The binder covers a surface of a DUF6578 domain-containing protein from Nocardioides that spans strands, short helices and loops, where aromatic side chains lie among acidic and other polar ones. The binder is a nanobody (VHH) of 122 residues.

Target sequence: MDALVWVDAYEVQCCGEPFTVGLNVTWPMSGQLNIAAFMELTGADTAASVSMAVDRHARRAEDTVDHTGTVTRIERYRCRHAQGHVVPGTVEVRPIFEADGWEPEEDGVDFVGYLVTLTDIQRAVEG

Starting design: QVQLVESGGGSAQPGGSLRLSCAVSGSTLGVVELGWFRQAPGKQRELVARIFVVNGKTNYADSVKGRFTISRDNGWNTVYLQSNSLKPEDSAVYYCNVAAQSGYIGISIYYWGQGTQVTVSS

Predicted starting complex, target first:
Amino acid sequence: MDALVWVDAYEVQCCGEPFTVGLNVTWPMSGQLNIAAFMELTGADTAASVSMAVDRHARRAEDTVDHTGTVTRIERYRCRHAQGHVVPGTVEVRPIFEADGWEPEEDGVDFVGYLVTLTDIQRAVEG
Amino acid sequence: QVQLVESGGGSAQPGGSLRLSCAVSGSTLGVVELGWFRQAPGKQRELVARIFVVNGKTNYADSVKGRFTISRDNGWNTVYLQSNSLKPEDSAVYYCNVAAQSGYIGISIYYWGQGTQVTVSS
């Protein structure tokens, strides 16, 4: 089963480790997403397909659940912001093979995160 | 919405100090990161320092390590940049920056201040 998972720039830069296509990962994830924000960034079709986001800062542990999966695709997202919103027409998306959170700054274009495809996704279970 | 108001810029002599402040107001519960960037004429905007709300971890540009310190008040309503041992190459417009997420887990939205000029005489 495939899942489309958001990894925010903040999550990888603060508290994450680099990852690559082909890596098996275990990530804490939440399905309680701000869909409107995703629609601004990705457009409606992609936003409807995003199922979870990595969340290492949830205030309560029951708000996130570890999932395992294999990374098969990474798309880097960059855009401009104005007055608390994504500026239409400024979103740049690039498929990449390695994600380390160290993206070059360019005039007014902010690195915002990665959209990651995971295959064989499973909830982690307690023994 | 988040509002940012910078202060503390101005002129300094080489070797001097300035303390920049950024007042953060509005819908601040979702703030996850605060930082300072700078832009000199003809150059791209560069990170100076940032601090993460979740754990207080900081990052500094190599060019300012040991000379600049980012800090905040207990409520995360003000972020500071203590800029010591200033050099002419530190002259730039300094911008306060905040990343915030509204209520739900999702995409961070970046907010930028209007900037404050720091000028170090040669």

Residues are numbered sequentially along each chain, not by an antibody scheme. All structures and binding effects described here are computed, not measured.

At the start, the binder's CDR3 loop reaches across the target's Trp6, Asp8, Phe38 and His81, while CDR2 meets the target's Tyr10, Gln13 and Cys14. Each design is made from the running best and compared with it.

## Design 1: position 50

The edit Arg50→His replaces a CDR2 residue that hydrogen-bonds to the target's Gln13. By the model, the design is far less likely to bind. No reliable placement on the target emerges, perhaps because histidine is too short to reach Gln13 as arginine does.

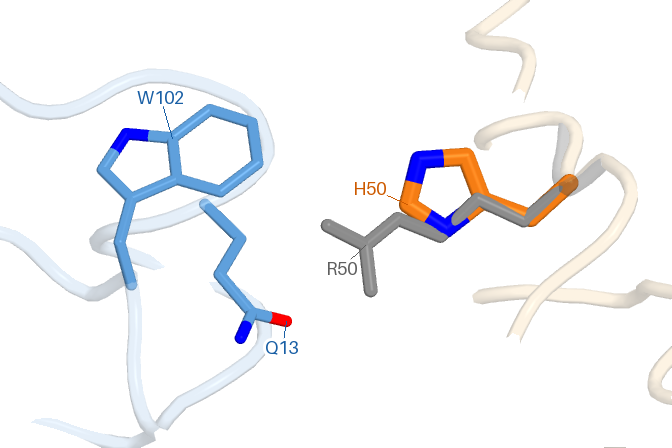
Arg50→His is overlaid on the earlier pose near the target's Gln13 and Trp102, with the old side chain gray, the new one orange and target residues blue. These views use one predicted model apiece and draw its polar contacts as dashes; the text counts only contacts that most of the models share.

## Design 2: positions 32, 52, 106 and 110

The edits are Val32→Ile/Phe52→Arg/Gly106→Gln/Tyr110→Ile. Val32 rests on the target's Tyr10, and Phe52 on Tyr10, Gln13 and Cys14. Gly106 grazes the target's Trp6, Asp8 and Phe38, while Tyr110 lies against its His81, Asp110 and Val112 and hydrogen-bonds to its Phe111 backbone.

The model finds this design less likely to bind, and the pose changes. Ile32 has no stable contact, Arg52 moves to the target's His57, and Ile110 shifts to Ala9 and Tyr10. Gln106 hydrogen-bonds with the target's Trp6, Gln32 and Asn34. These bonds apparently do not make up for the lost aromatic packing, though no single edit can be blamed.

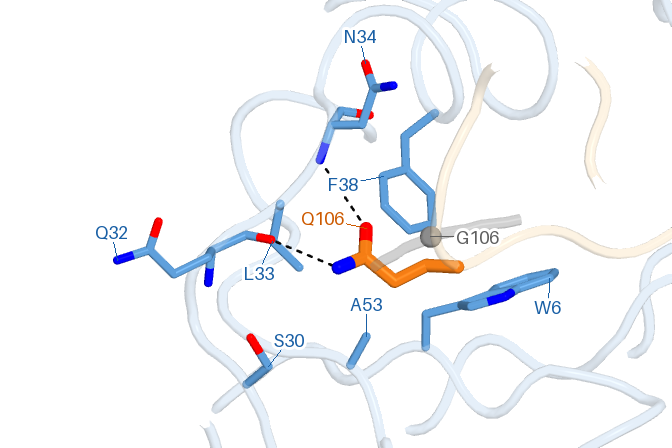
Gly106→Gln is shown with the target's Trp6, Gln32, Leu33, Asn34, Phe38 and Ala53.

## Design 3: position 108

Ser108→Leu alters a CDR3 residue that hydrogen-bonds to the target's Asp8 through both backbone and side chain. Binding becomes much less likely in the model, and the pose is uncertain. Leucine probably fits poorly because it puts nonpolar bulk beside a carboxylate in place of a hydroxyl.

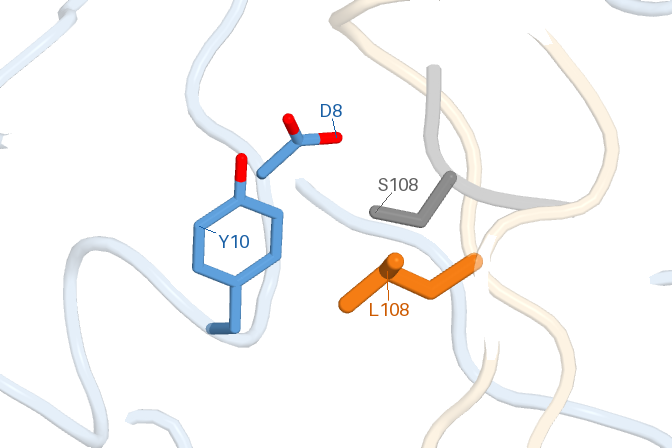
Ser108→Leu is shown with the target's Asp8 and Tyr10.

## Design 4: position 50

Arg50→Leu puts a hydrophobic residue where the binder hydrogen-bonds to the target's Gln13. The model rates the design far less likely to bind and cannot place it with confidence. Leucine's side chain cannot hydrogen-bond at all, and together with the histidine result this suggests a need for a long donor.

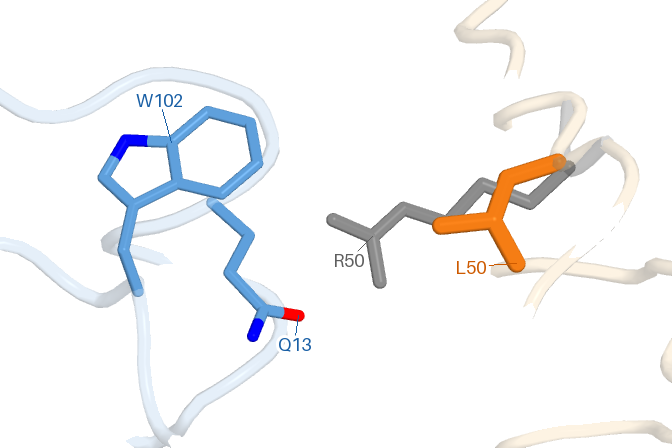
Arg50→Leu is overlaid on the earlier pose near the target's Gln13 and Trp102.

## Design 5: position 104

The edit Tyr104→Asp changes a CDR3 residue that only brushes the target's Gln32, Leu33 and Asn34. This design is more likely to bind, by the model, and becomes the running best.

Asp104 sits against the target's Leu33 and Asn34. Elsewhere, the binder's Ile105 gains contact with the target's Ala61, and the binder's Trp112 with the target's Asp110. Replacing a large, little-used ring with a short polar group may let the loop settle closer.

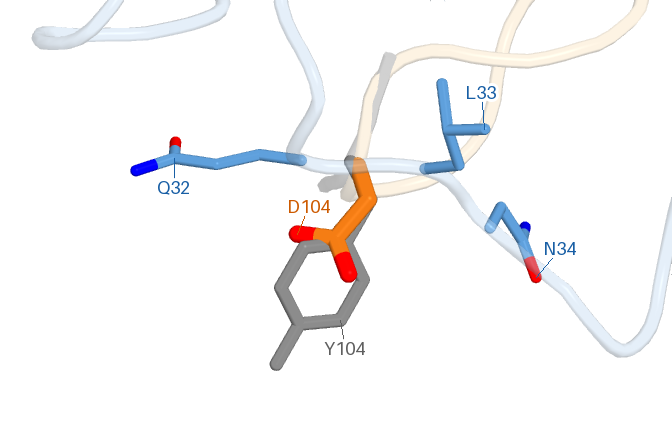
Tyr104→Asp is shown with the target's Gln32, Leu33 and Asn34.

## Design 6: positions 52 and 105

In Phe52→Thr/Ile105→Gln, the first edit removes the ring on the target's Tyr10, Gln13 and Cys14. The second changes a residue that contacts the target's Asp55, Arg60 and Ala61 and forms backbone-to-backbone hydrogen bonds with Gln32 and Asn34. The modelled likelihood of binding falls sharply, with no dependable pose. Both edits give up hydrophobic surface, and either could be responsible.

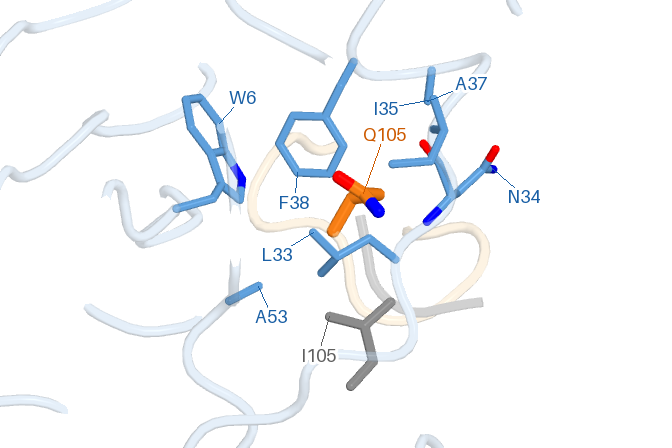
Ile105→Gln is overlaid on the earlier pose near the target's Leu33, Asn34, Ala37 and Phe38.

## Design 7: positions 106 and 108

Gly106→Ala/Ser108→Asn enlarges two CDR3 residues. Gly106 lightly touches the target's Trp6, Asp8, Asn34 and Phe38, and Ser108 hydrogen-bonds to Asp8. By the model, the pair leaves the design much less likely to bind, and its position is unresolved. Asparagine is polar but may not reproduce serine's compact geometry, and a cost from alanine cannot be excluded.

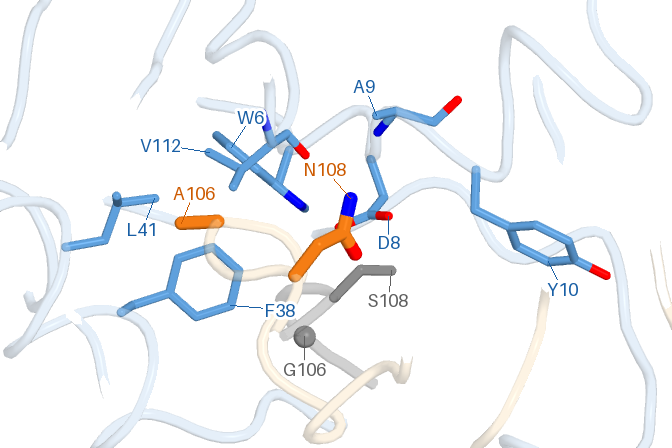
Gly106→Ala/Ser108→Asn is overlaid on the earlier pose near the target's Trp6, Asp8, Tyr10 and Phe38.

## Design 8: positions 104 and 105

The edits are Asp104→Gln/Ile105→Phe. Asp104 lies against the target's Leu33 and Asn34, and Ile105 pairs its backbone with Gln32 and Asn34 while touching Asp55, Arg60 and Ala61. The design is far less likely to bind in the model, which finds no convincing arrangement. Larger neighboring side chains may disrupt the backbone pairing, but their effects are not separated.

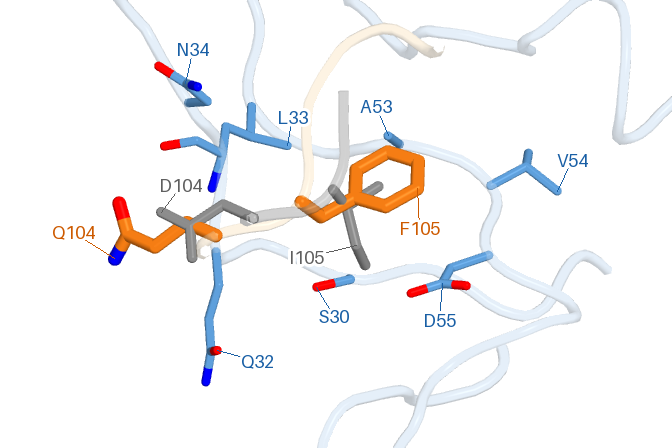
Asp104→Gln/Ile105→Phe is shown with the target's Gln32, Leu33, Asn34 and Asp55.

## Design 9: positions 52, 106, 107 and 110

This design carries Phe52→Tyr/Gly106→Arg/Ile107→Val/Tyr110→Leu. Phe52 covers the target's Tyr10, Gln13 and Cys14, Gly106 skirts Trp6 and Phe38, and Ile107 rests on Trp6, Phe38 and Leu41. Tyr110 meets the target's His81, Asp110, Phe111 and Val112.

The model judges binding much less likely and settles on no pose. Plausible costs include a long, charged side chain among the target's aromatics and reduced packing from Val107 and Leu110.

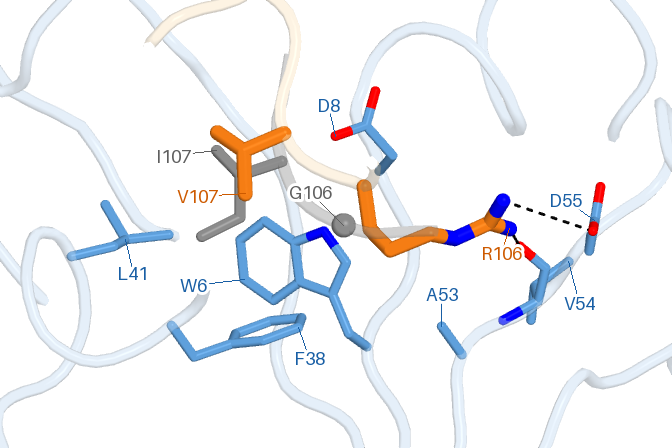
Gly106→Arg/Ile107→Val is shown with the target's Trp6, Asp8, Phe38 and Leu41.

## Design 10: position 105

Ile105→Asn changes the residue that contacts the target's Asp55, Arg60 and Ala61 and pairs through its backbone with Gln32 and Asn34. The result is far less likely to bind, by the model, and lacks a trustworthy pose. In this version of the loop, isoleucine's branched, nonpolar side chain may help hold the backbone in place.

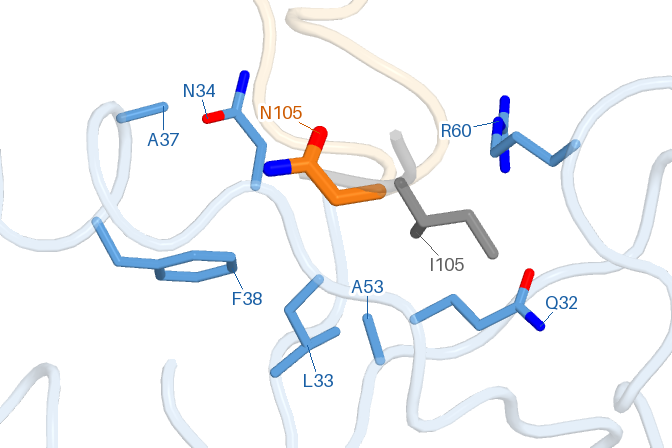
Ile105→Asn is overlaid on the earlier pose near the target's Gln32, Asn34, Ala37 and Arg60.

## Design 11: positions 103 and 108

Gly103→Glu/Ser108→His changes one residue with no lasting target contact and another that hydrogen-bonds to the target's Asp8. The model makes this design much less likely to bind, leaving its placement unclear. A bulky replacement for serine again seems a likely cause, although the loop may also miss the flexibility of Gly103.

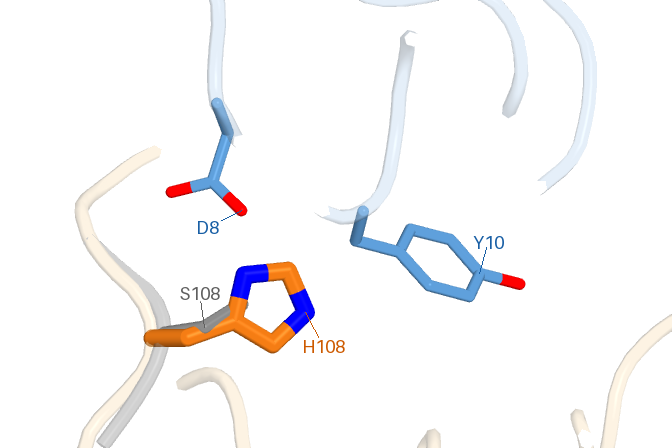
Ser108→His is shown with the target's Asp8 and Tyr10.

## Design 12: positions 33, 105, 106 and 110

The edits are Glu33→Met/Ile105→Asn/Gly106→Pro/Tyr110→Phe. Glu33, in CDR1, grazes the target's Gln13. Ile105 holds the backbone pairing with the target's Gln32 and Asn34, and Gly106 makes slight contact around Trp6 and Phe38. Tyr110 lies on the target's His81, Asp110 and Val112 and bonds to its Phe111 backbone.

By the model, the design is more likely to bind, and all four edits enter the running best. Met33 now rests on the target's Tyr10, and Asn105 on Ala37. Pro106 fits against the target's Trp6, Phe38 and Ala53, with a backbone hydrogen bond to Trp6. Phe110 keeps the ring's packing without the bond to Phe111. The backbone pairing at position 105 disappears, as do the contacts of the binder's Ser102 and Asp104 with the target's Asn34.

Ile105→Asn was very costly alone, so its effect depends on the accompanying edits. Proline may stiffen the loop and supply hydrophobic contact that makes isoleucine dispensable, but no design isolates its contribution.

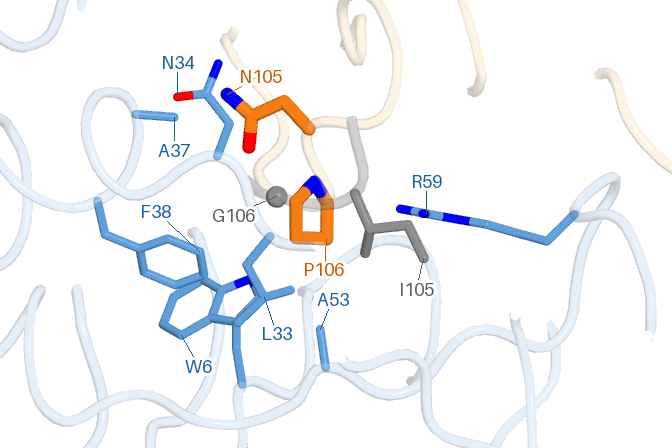
Ile105→Asn/Gly106→Pro is shown with the target's Trp6, Asn34, Ala37, Phe38 and Ala53.

## Design 13: positions 50, 52, 54 and 108

Here the edits are Arg50→Leu/Phe52→Val/Val54→Asp/Ser108→Gly. Arg50 bonds to the target's Gln13, Phe52 covers Tyr10, Gln13 and Cys14, Val54 brushes Tyr10, Cys14 and His57, and Ser108 bonds to Asp8. Binding is far less likely according to the model, and no clear pose remains. Arg50→Leu was already damaging alone and could account for this, so little can be inferred about the others.

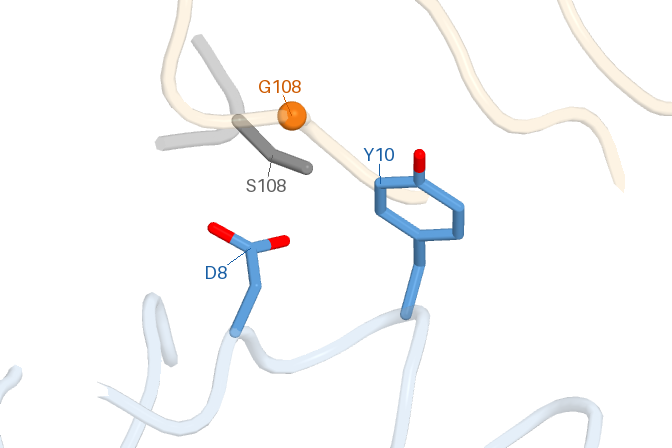
Ser108→Gly is shown with the target's Asp8 and Tyr10.

## Design 14: positions 54 and 109

Val54→Pro/Ile109→Val alters a residue in light contact with the target's Tyr10, Cys14 and His57, and another that rests on His81 and Gly84. The model rates the design less likely to bind.

Pro54 lies against the target's Tyr10 and His57, Val109 keeps the old partners, and the binder's Tyr111 gains the target's Gln83. However, the binder's Met33 leaves Tyr10, and its Gln1 loses a hydrogen bond to the Gln83 backbone. These indirect losses may outweigh the gains.

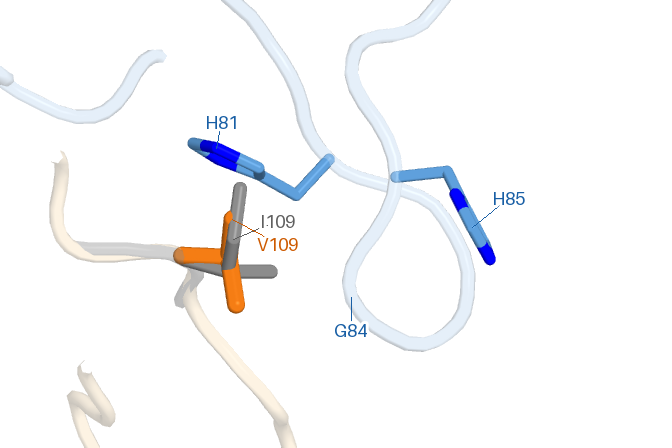
Ile109→Val is shown with the target's His81, Gly84 and His85.

## Design 15: positions 106 and 107

The edits are Pro106→Thr/Ile107→Lys. Pro106 contacts the target's Trp6, Phe38 and Ala53 and bonds through its backbone to Trp6, while Ile107 sits on Trp6, Ala37 and Phe38. The design is much less likely to bind, by the model, with no well-defined pose. Polar and charged side chains probably suit this hydrophobic patch poorly, and proline's restraint on the loop is also gone.

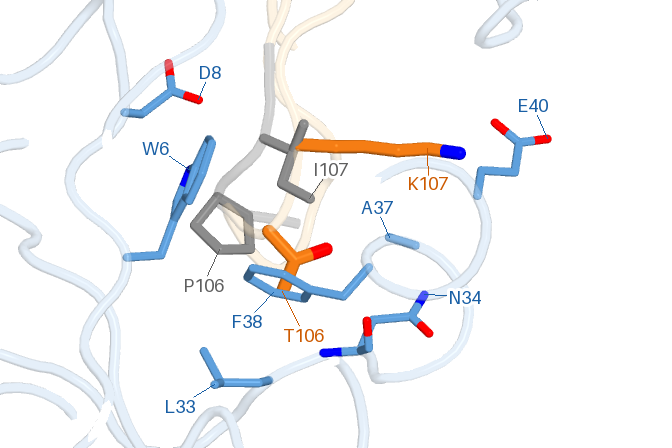
Pro106→Thr/Ile107→Lys is overlaid on the earlier pose near the target's Trp6, Ala37 and Phe38.

## Design 16: positions 29 and 99

Leu29→Ser/Ala99→Gly changes residues in CDR1 and CDR3, neither in stable contact with the target. The model finds this design more likely to bind, and it becomes the running best with both edits.

The new residues also stay clear of the target. Elsewhere, the binder's Arg45, Val54 and Trp112 gain packing against the target's Asp107, Tyr10 and Gly108, respectively. Direct contacts do not explain the result, which may reflect a shift in the loops.

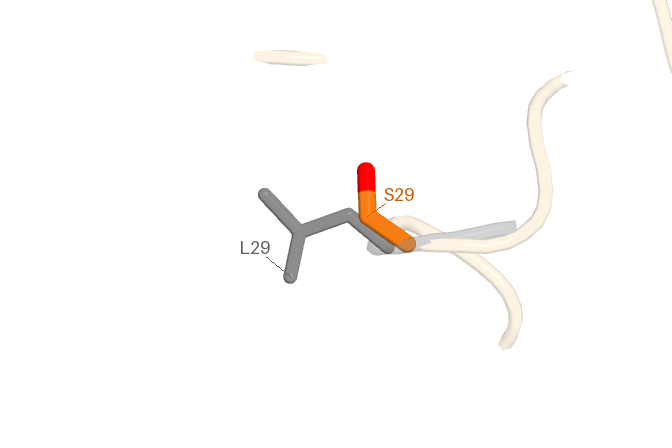
Leu29→Ser is shown with no target residue close enough to be drawn.

## Design 17: positions 102, 104, 109 and 110

The edits are Ser102→Pro/Asp104→Asn/Ile109→Val/Phe110→His. Ser102 has no lasting target contact, and Asp104 now lies against the target's Arg60 with a backbone hydrogen bond to it. Ile109 rests on the target's His81 and Gly84, and Phe110 on His81, Asp110 and Val112. By the model, the design is about as likely to bind as the running best, which stays unchanged.

Pro102 remains out of contact, Asn104 only grazes the target's Arg59, and Val109 keeps its partners. His110 loses the target's Val112 but forms a backbone bond with Gly84. The binder's Val54, Asn97 and Tyr111 gain contacts with the target's Cys14, Asp110 and Gln83, while its Gln39 and Arg45 lose the target's Asp107. Gains and losses appear to cancel.

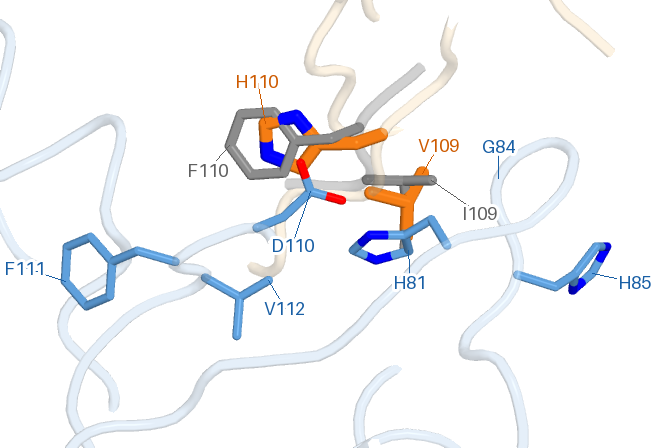
Ile109→Val/Phe110→His is shown with the target's His81, Gly84, Asp110 and Val112.

## Design 18: positions 59 and 109

Asn59→Ala/Ile109→Phe changes a CDR2 residue against the target's Trp102 and a CDR3 residue against His81 and Gly84. The modelled outcome is a design less likely to bind.

Both replacements keep those partners. The binder's Ile107 gains the target's Ala37 and Leu41, while its Gln1 loses the bond to the target's Gln83 backbone. That loss also occurs in design 14 and may contribute, but the contacts give no clear explanation.

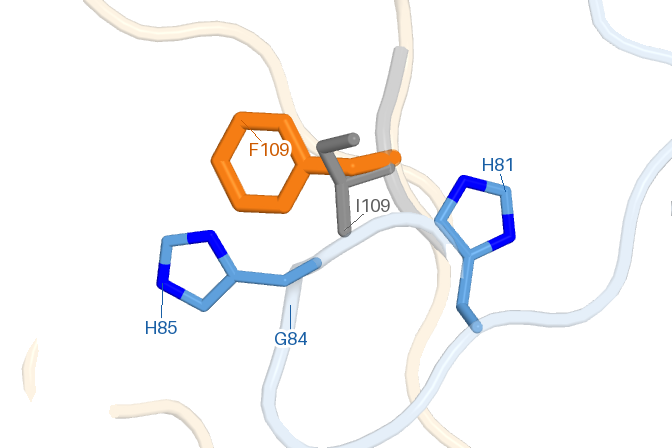
Ile109→Phe is shown with the target's His81, Gly84 and His85.

## The best design and what the target favors

The overall best is design 16, which carries Leu29→Ser/Glu33→Met/Ala99→Gly/Tyr104→Asp/Ile105→Asn/Gly106→Pro/Tyr110→Phe. By the model, it is far more likely to bind than the starting design, and its interface is predicted with confidence.

Final sequence: QVQLVESGGGSAQPGGSLRLSCAVSGSTSGVVMLGWFRQAPGKQRELVARIFVVNGKTNYADSVKGRFTISRDNGWNTVYLQSNSLKPEDSAVYYCNVGAQSGDNPISIFYWGQGTQVTVSS

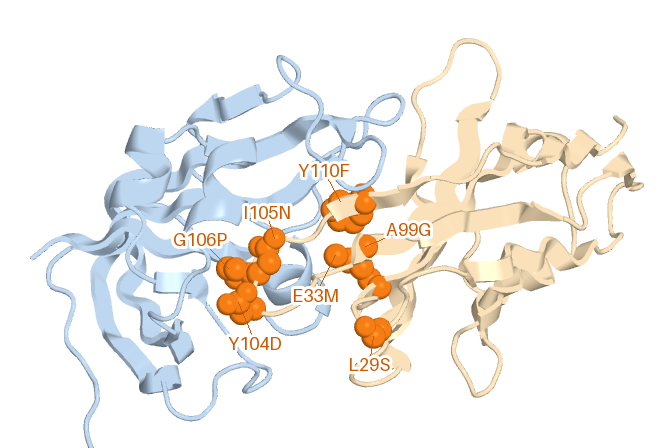
The whole final complex shows the target in pale blue, the binder in pale orange and the side chains that differ from the start as orange spheres.

The predictions most clearly favor keeping the binder's Arg50, a long donor for the target's Gln13, and Ser108, a small hydroxyl-bearing partner for the target's Asp8. Every design that replaces either is far less likely to bind, by the model.

Around these polar contacts, the predictions favor hydrophobic packing. The binder's Pro106 and Ile107 cover the target's Trp6 and Phe38, while its Val32, Met33, Phe52 and Val54 gather around the target's Tyr10. Binder position 110 appears to suit a ring against the target's His81 and Asp110, with a branched aliphatic residue beside it at 109. These preferences rest on combined edits and are less certain. At binder position 104, aspartate is favored over tyrosine. Framework residues extend the interface along the target's loop from Trp102 to Gly108.

The predictions argue against bulk at binder position 108, short or nonpolar residues at 50, and charged side chains at 106 and 107. They also argue against changing Ile105 in isolation, since asparagine is favored there only in combination with other edits.